# Mutating a minibinder against a mobile element protein from Mycoplasmatota

The target is a mobile element protein from Mycoplasmatota.

Target sequence: MIKLVTLSAKNDRHTLSINNFKINLNLSDSWTKIDNFGICSYKNVLCNFEKGNKQYFLIFDSLFIQSNKNEINLFYREKVHTYVQDDKNKKGVKVLDKKYKEMNKELFKVSFNSLFNNKLVAKKEELKWEIFKLKAQVYFSLFENEEVWN

Starting binder sequence: DELEKIRKELEKELENYDDDKAAAEAFIQVLGDILDDDNQELLEKLKKLAKKGNLKEAAKEFIDFKADDDDEDDVIEILQFIIEFLKRVKSQQ

Predicted starting complex, target first:
């Protein structure tokens, strides 16, 4: 049983009792358990933990983690996006996959055009973040769900 | 078919960039933004080709990768965009 504290730069705070906090940086089947004392930071990271008998997922564009034996503190900029897995929702995954493919095509075009217009660099980075979220959702069948805070 | 017609048009356009290291490096910089962590071996291969000025071979390798991964309509859209990009680069020289 671990205390999970989430704190945004805008002072939104949540505190949960959880198990098995782990992260996924490359959206593979390989997860890294956070159970050591330490401080680390990540860009584009998927998190998973158990609360009660349910699995929950968080996705961050920028995350600072401070951990010890009994507590994990998550610091992030604005909003935490929360998800649950639903492998049976094939139609929902297909909708997400279509959007993922369309955004990849947009990223391709924006990335080339940014060579001529440096104002597009911010748009490129925004698309990379949106694509990371969609990839995580498609690969793990994740759907937005706020029940974790209840 | 339409894909092969567009591949030939791209190959013709790439002839204008033989041994153009600057164009090859610009192309690879964009691919580095697009290719994810699973495709880093491909990206390193493309970087080596770009350093030699081999944009034609780098484009061929990327296109073969996309043709294996994506449906034909998406590949066609991407190739058409690359052709237009190459024409724009040349017109600014």
């Amino acid at each position: 049983m671990i205390k999970l504290v989430t704190l945004s730069a805008k002072n939104d705070r949540h505190t949960l009792s959880i198990n098995n906090f782990k992260i996924n940086l490359n959206l593979s089947d390989s997860w890294t358990k956070i159970d050591n004392f330490g401080i680390c930071s990540y860009k584009n990271v998927l998190c998973n933990f158990e609360k009660g008998n349910k699995q929950y997922f968080l996705i961050f564009d920028s995350l600072f983690i401070q951990s010890n034996k009994n507590e994990i503190n998550l610091f992030y900029r604005e909003k935490v996006h929360t998800y649950v897995q639903d492998d049976k929702n094939k139609k929902g995954v297909k909708v997400l996959d279509k959007k993922y493919k369309e955004m990849n095509k947009e990223l391709f075009k924006v990335s080339f055009n940014s060579l001529f217009n440096n104002k597009l660099v911010a748009k490129k980075e925004e698309l990379k973040w949106e694509i990371f979220k969609l990839k995580a959702q498609v690969y793990f069948s994740l759907f937005e769900n706020e029940e974790v805070w209840n | 078919d339409e894909l092969e017609k567009i591949r030939k048009e791209l190959e013709k356009e790439l002839e204008n960039y033989d041994d153009d290291k600057a164009a090859a490096e610009a192309f690879i910089q964009v691919l580095g933004d697009i290719l994810d962590d699973d495709n880093q071996e491909l990206l390193e291969k493309l970087k080596k080709l770009a350093k030699k000025g081999n944009l034609k071979e780098a484009a061929k390798e990327f296109i073969d990768f996309k043709a294996d991964d994506d449906d034909e309509d998406d590949v066609i859209e991407i190739l058409q965009f690359i052709i237009e990009f190459l024409k724009r680069v040349k017109s600014q020289q």

All structures and binding effects described here are computed, and none has been measured.

## Step 1: p.Ile34Leu

With p.Ile34Leu in the binder's second helix, predicted binding is reduced. Ile34 rests against target Phe108 and Ser111, while the leucine variant cannot be placed reliably on the target. The two side chains are equal in size but branch at different carbons, which suggests that shape matters here. The starting design remains the parent sequence.

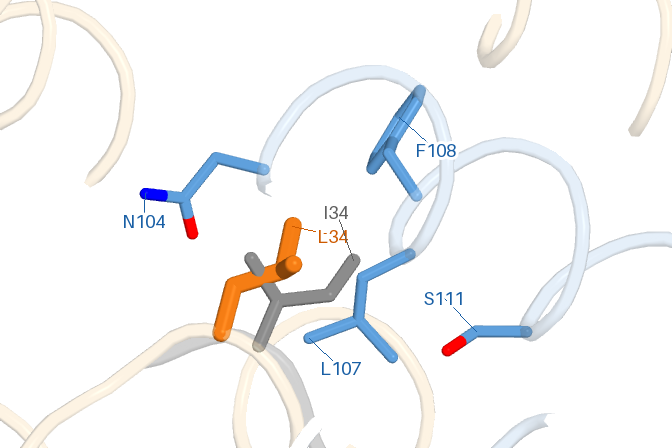
Binder p.Ile34Leu, with the old side chain in gray, the new one in orange, and target residues, including Phe108 and Ser111, in blue. Dashes in these pictures mark polar contacts in a single prediction; a bond that most other predictions lack is treated as absent in the text.

## Step 2: p.Ala26Val + p.Phe81Tyr + p.Arg88Phe

Combining p.Ala26Val + p.Phe81Tyr + p.Arg88Phe reduces predicted binding. In the parent sequence, Ala26 in helix 2 grazes target Leu115. In helix 5, Phe81 lies against target Phe108, Lys109 and Phe112, and Arg88 meets target Phe116. The variant has no dependable bound structure and no single mutation can be blamed, so all three are dropped.

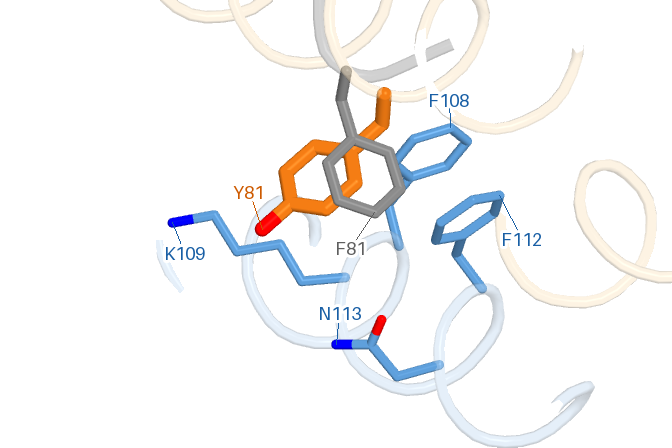
Binder p.Phe81Tyr with target Phe108, Lys109, Phe112 and Asn113.

## Step 3: p.Asp33Pro

Predicted binding is reduced by p.Asp33Pro. Asp33, in binder helix 2, forms salt bridges with target Lys124 and Lys128. Proline has no charge to offer these lysines and tends to disrupt helices. Either effect could explain why the variant finds no clear position on the target, and Asp33 stays.

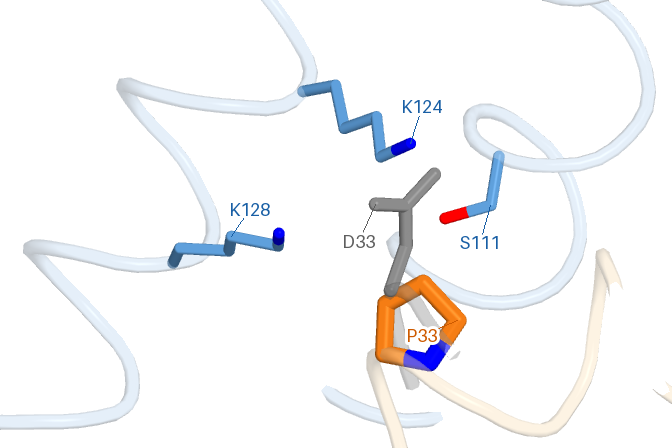
Binder p.Asp33Pro with target Ser111, Lys124 and Lys128.

## Step 4: p.Asp74Tyr

The helix 5 mutation p.Asp74Tyr reduces predicted binding. Binder Asp74 sits against target Lys105 and forms a salt bridge with it. Tyrosine is bulky and neutral, so it cannot supply that charge pairing. The modelled complex becomes uncertain, and the mutation is discarded.

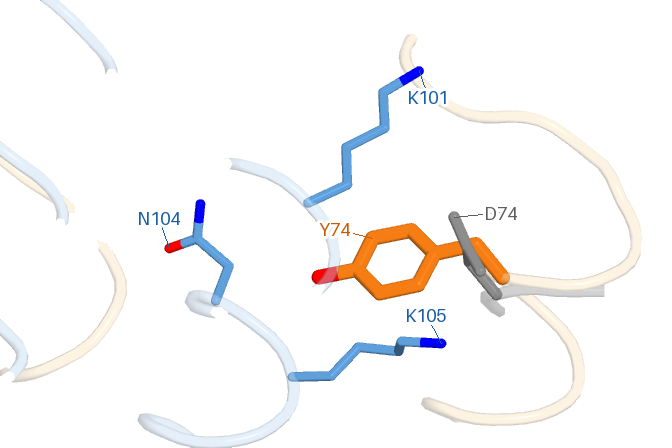
Binder p.Asp74Tyr near target Lys101, Asn104 and Lys105.

## Step 5: p.Asp74Glu

With p.Asp74Glu, predicted binding is again reduced. Glutamate keeps the negative charge that pairs with target Lys105 and adds just one methylene group, yet no trustworthy complex emerges. Charge alone therefore seems insufficient, and the shorter reach of aspartate may matter too. The parent sequence keeps Asp74.

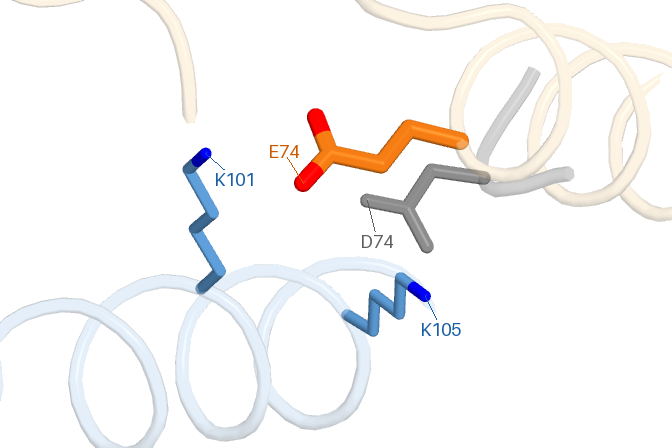
Binder p.Asp74Glu near target Lys101 and Lys105.

## Step 6: p.Ile78Met

The helix 5 mutation p.Ile78Met improves predicted binding. Both the old and new side chains lean on target Phe108, but methionine is unbranched and flexible, and may fit around the ring more easily. The gain comes even though binder Glu77 loses its salt bridge to target Lys105. Met78 enters the parent sequence.

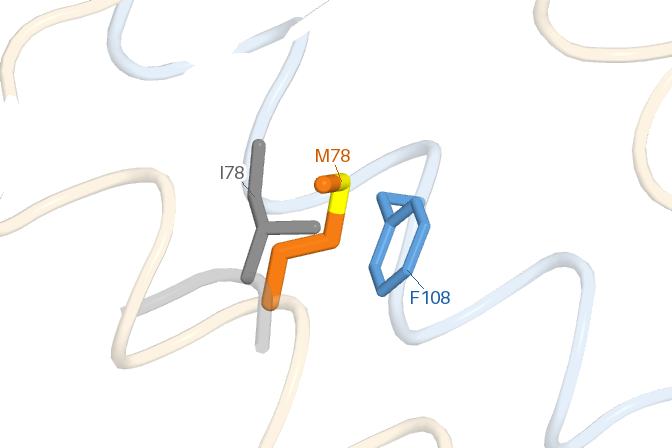
Binder p.Ile78Met beside target Phe108.

## Step 7: p.Met78Gln

Predicted binding is essentially unchanged by p.Met78Gln. Glutamine keeps the contact with target Phe108 and, although polar, resembles methionine in length and flexibility. This suggests that an unbranched shape counts for more here than hydrophobicity. With no clear gain, Met78 stays.

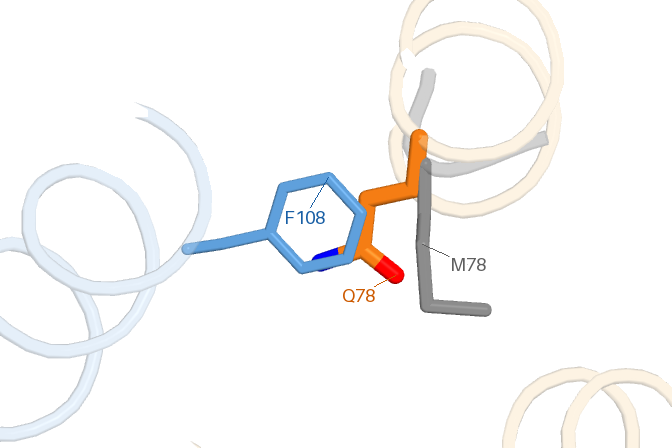
Binder p.Met78Gln beside target Phe108.

## Step 8: p.Asp38Glu

The loop mutation p.Asp38Glu leaves predicted binding about the same. Binder Asp38 forms a salt bridge with target Lys135, whereas the longer glutamate only brushes that lysine. Elsewhere, binder Val89 gains contact with target Phe116, which may offset the loss. The parent sequence stays as it is.

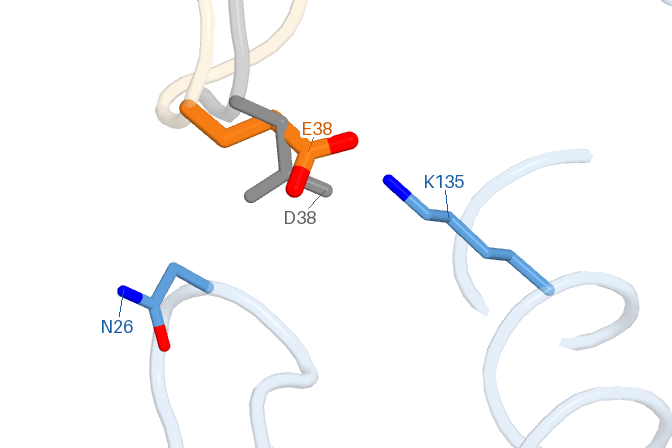
Binder p.Asp38Glu with target Asn26 and Lys135.

## Step 9: p.Glu77Gln

Introducing p.Glu77Gln into helix 5 reduces predicted binding. Binder Glu77 forms a salt bridge with target Lys109, and the glutamine variant has no reliable placement. Because glutamine has nearly the same shape, the missing negative charge is the likely cause. Glu77 is retained.

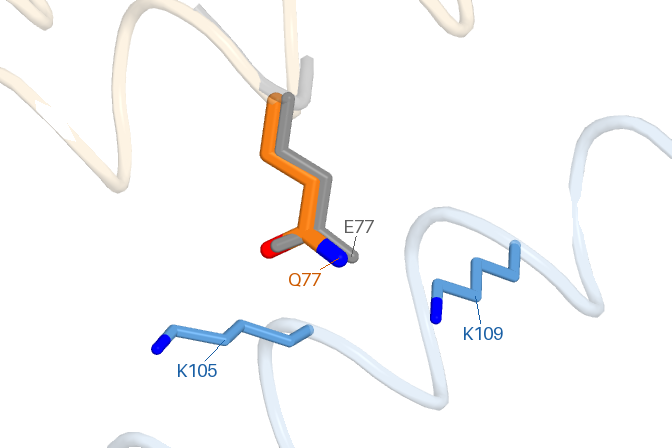
Binder p.Glu77Gln with target Lys105 and Lys109.

## Step 10: p.Ile34Leu

On the parent sequence that now carries Met78, p.Ile34Leu greatly reduces predicted binding. Isoleucine's contacts with target Phe108 and Ser111 again give way to an uncertain complex. The repeat supports the idea that this spot suits isoleucine's branch close to the backbone, and the mutation is dropped.

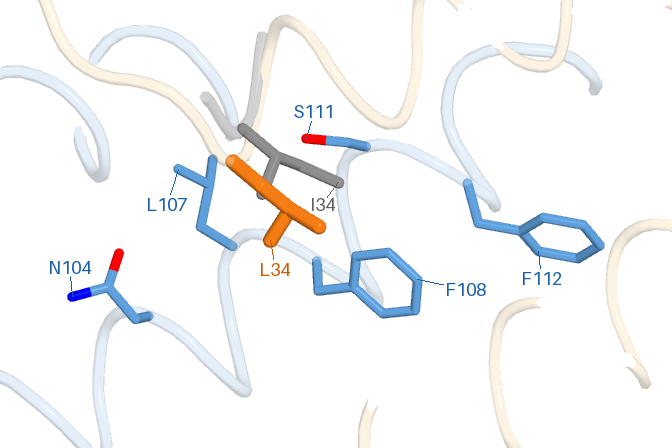
Binder p.Ile34Leu with target Leu107, Phe108, Ser111 and Phe112.

## Step 11: p.Asp38Glu + p.Lys51Arg + p.Ile82Thr

Together, p.Asp38Glu + p.Lys51Arg + p.Ile82Thr improve predicted binding. This time Glu38 preserves the loop's salt bridge to target Lys135. Position 51, in helix 3, makes no lasting target contact as either lysine or arginine. In helix 5, the smaller Thr82 meets target Phe112, where Ile82 meets Phe108.

Contacts shift elsewhere too. Binder Ala26, Asp33 and Glu77 settle against target Leu115, Lys128 and Lys105, respectively, while binder Phe27, Phe85 and Arg88 lose their respective contacts with target Phe112, Leu115 and Phe116. The gain may reflect this broader adjustment and cannot be assigned to one mutation. All three are carried forward.

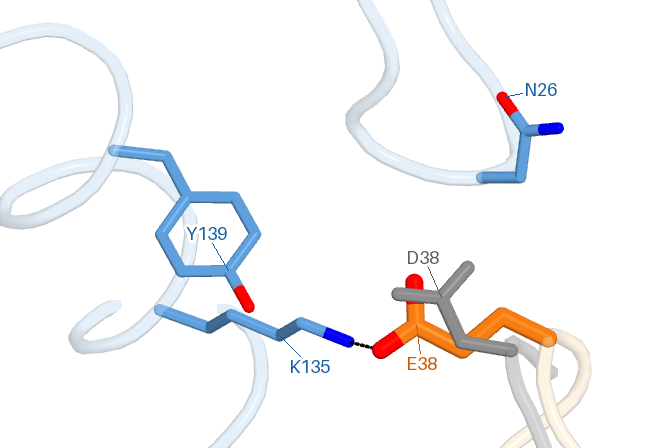
Binder p.Asp38Glu with target Asn26, Lys135 and Tyr139.

## Step 12: p.Phe81Glu

Predicted binding is reduced with p.Phe81Glu. Glutamate still reaches target Phe108 and Lys109 but loses Phe112, and binder Glu77 gives up its contact with target Lys105 and its salt bridge to Lys109. Contacts gained elsewhere, including binder Phe27 with target Phe112, do not make up the difference. A charged group is probably a poor substitute for a ring on this aromatic surface, and Phe81 stays.

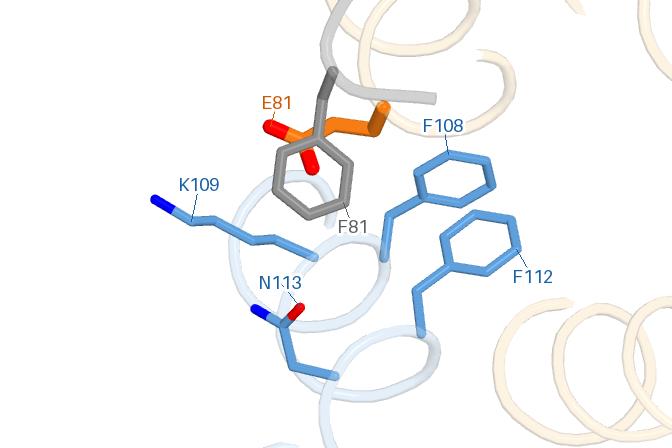
Binder p.Phe81Glu with target Phe108, Lys109, Phe112 and Asn113.

## Step 13: p.Ala50Val

With p.Ala50Val in helix 3, predicted binding is improved. Neither alanine nor valine holds a steady contact with the target, so direct contacts do not explain the result. Binder Phe85 does regain its contact with target Leu115, perhaps through a small adjustment among the binder's helices. Val50 joins the parent sequence.

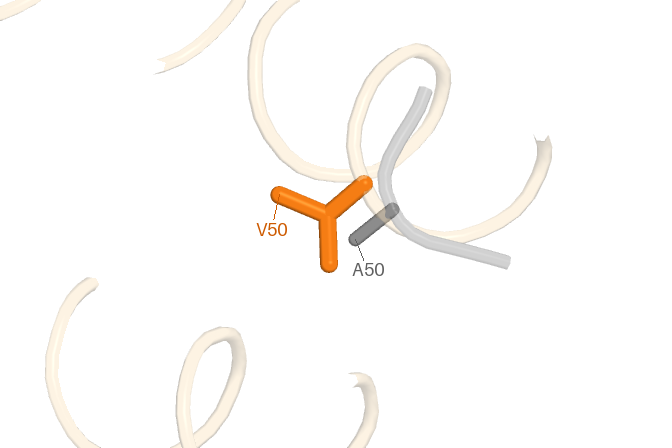
Binder p.Ala50Val, with no target residue close enough to be drawn.

## Step 14: p.Phe81Gln

The mutation p.Phe81Gln sharply reduces predicted binding. Glutamine only skims target Phe108 and Lys109 and misses Phe112, while binder Glu77 again loses its hold on target Lys105 and Lys109. Since neutral and charged replacements both fall short, loss of the aromatic ring is the likely common cause. The parent sequence keeps Phe81.

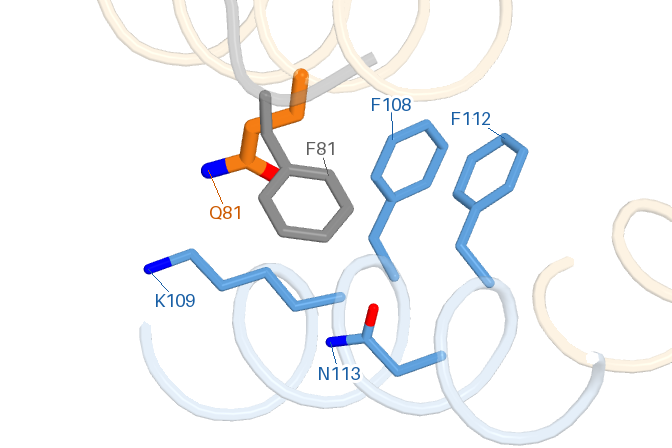
Binder p.Phe81Gln with target Phe108, Lys109, Phe112 and Asn113.

## Step 15: p.Asp33Leu

Predicted binding is greatly reduced by p.Asp33Leu. Leucine cannot replace aspartate's salt bridges to target Lys124 and Lys128, and the variant has no convincing bound arrangement. Unlike proline, leucine is comfortable in a helix, so the two results together point to a need for negative charge. Asp33 is kept.

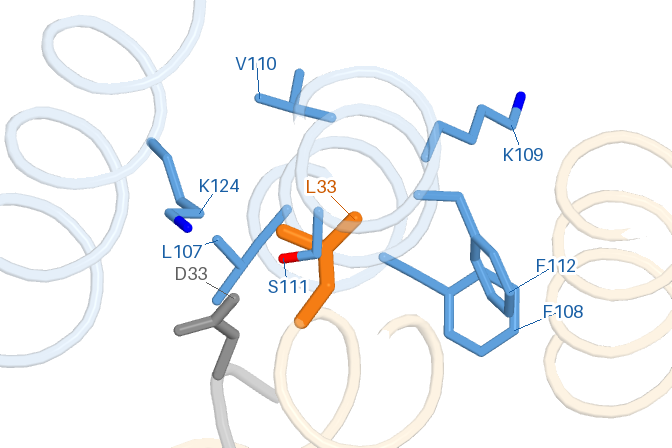
Binder p.Asp33Leu, laid onto the parent sequence's pose, with target residues including Phe108, Ser111 and Lys124.

## Step 16: p.Ala26Gly + p.Ile34Leu + p.Leu42His

The combination p.Ala26Gly + p.Ile34Leu + p.Leu42His strongly reduces predicted binding. In the parent sequence, Ala26 touches target Leu115, Ile34 touches target Phe108, and Leu42 in helix 3 has no persistent target contact. The variant's placement is too uncertain to interpret. Leu34 is already unfavorable alone, but glycine could also loosen helix 2 and histidine could disturb the fold. None is carried forward.

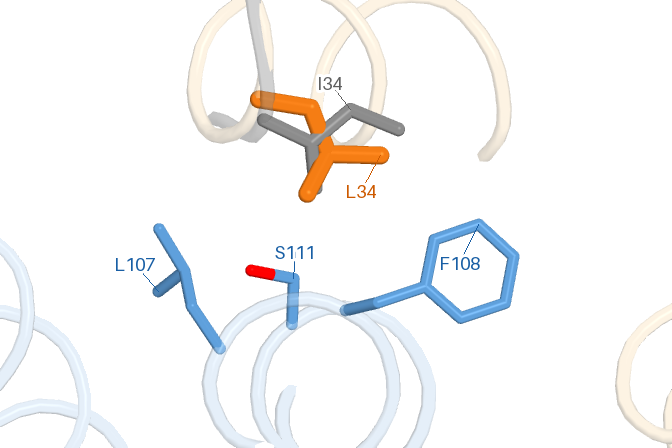
Binder p.Ile34Leu with target Leu107, Phe108 and Ser111.

## Step 17: p.Ile34Leu + p.Ile63Leu + p.Val89Ile

With p.Ile34Leu + p.Ile63Leu + p.Val89Ile, predicted binding is greatly reduced. Leu34 keeps the contact with target Phe108 and adds Leu107. Position 63 in helix 4 has no steady target contact before or after, and Ile89 in helix 5 rests on target Phe116 as valine does. Meanwhile, binder Glu77 and Thr82 no longer nestle against target Lys105 and Phe112, respectively. The result fits the other Leu34 variants, although this step does not isolate that mutation. All three are discarded.

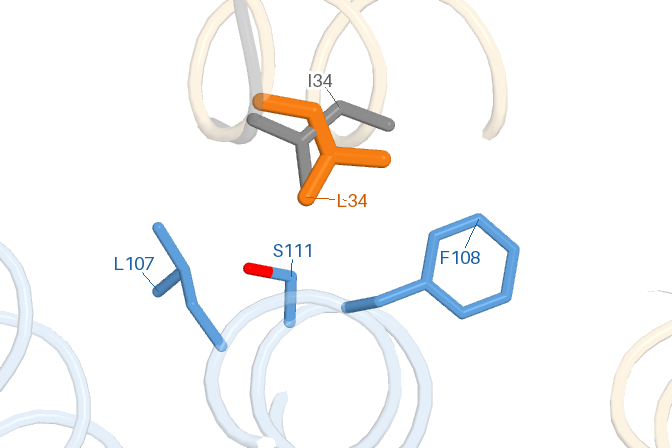
Binder p.Ile34Leu beside target Leu107, Phe108 and Ser111.

## The resulting design

The best design carries p.Asp38Glu + p.Ala50Val + p.Lys51Arg + p.Ile78Met + p.Ile82Thr. Its predicted binding is greatly improved over the start, and its interface is modelled with confidence.

Final binder sequence: DELEKIRKELEKELENYDDDKAAAEAFIQVLGDILDDENQELLEKLKKLVRKGNLKEAAKEFIDFKADDDDEDDVIEMLQFTIEFLKRVKSQQ

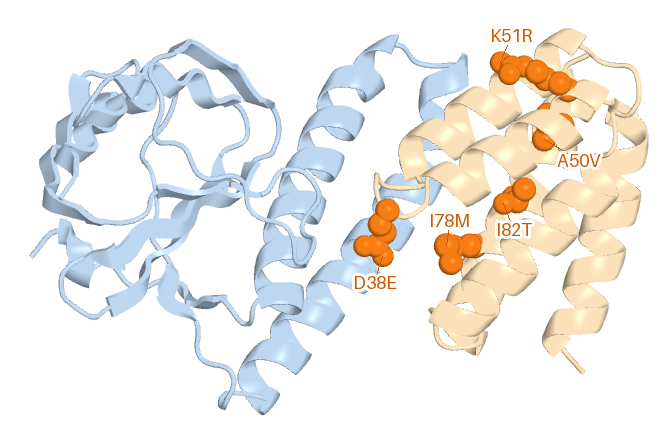
The final complex, with the target in pale blue, the binder in pale orange, and side chains that differ from the start as orange spheres.

## What this target wants from a binder

The predictions favor a largely hydrophobic face, built mainly from binder helices 2 and 5, over target Phe108, Phe112, Leu115 and Phe116. On the binder, the clearest preferences are isoleucine at 34, phenylalanine at 81, and a flexible, unbranched side chain such as methionine or glutamine at 78. Ala26, Val30, Phe62, Thr82, Phe85 and Val89 complete that face, though none is tested alone. Away from the interface, valine is favored over alanine at 50.

Around this patch, the predictions favor acidic side chains facing the target's lysines. Binder Asp33 pairs with target Lys124 and Lys128, Asp74 with Lys105, and Glu77 with Lys105 and Lys109 in the final model. In the binder's loop, Asp36 and Glu38 pair with target Lys135, and Glu38 also forms a hydrogen bond to target Tyr139.

The changes to avoid, according to the predictions, are removing the binder's charge at 33, 74 or 77 and trading the ring at 81 for a flexible polar side chain. Even conservative swaps deserve caution, since leucine at 34 and glutamate at 74 preserve the chemistry but alter the shape, and both reduce predicted binding.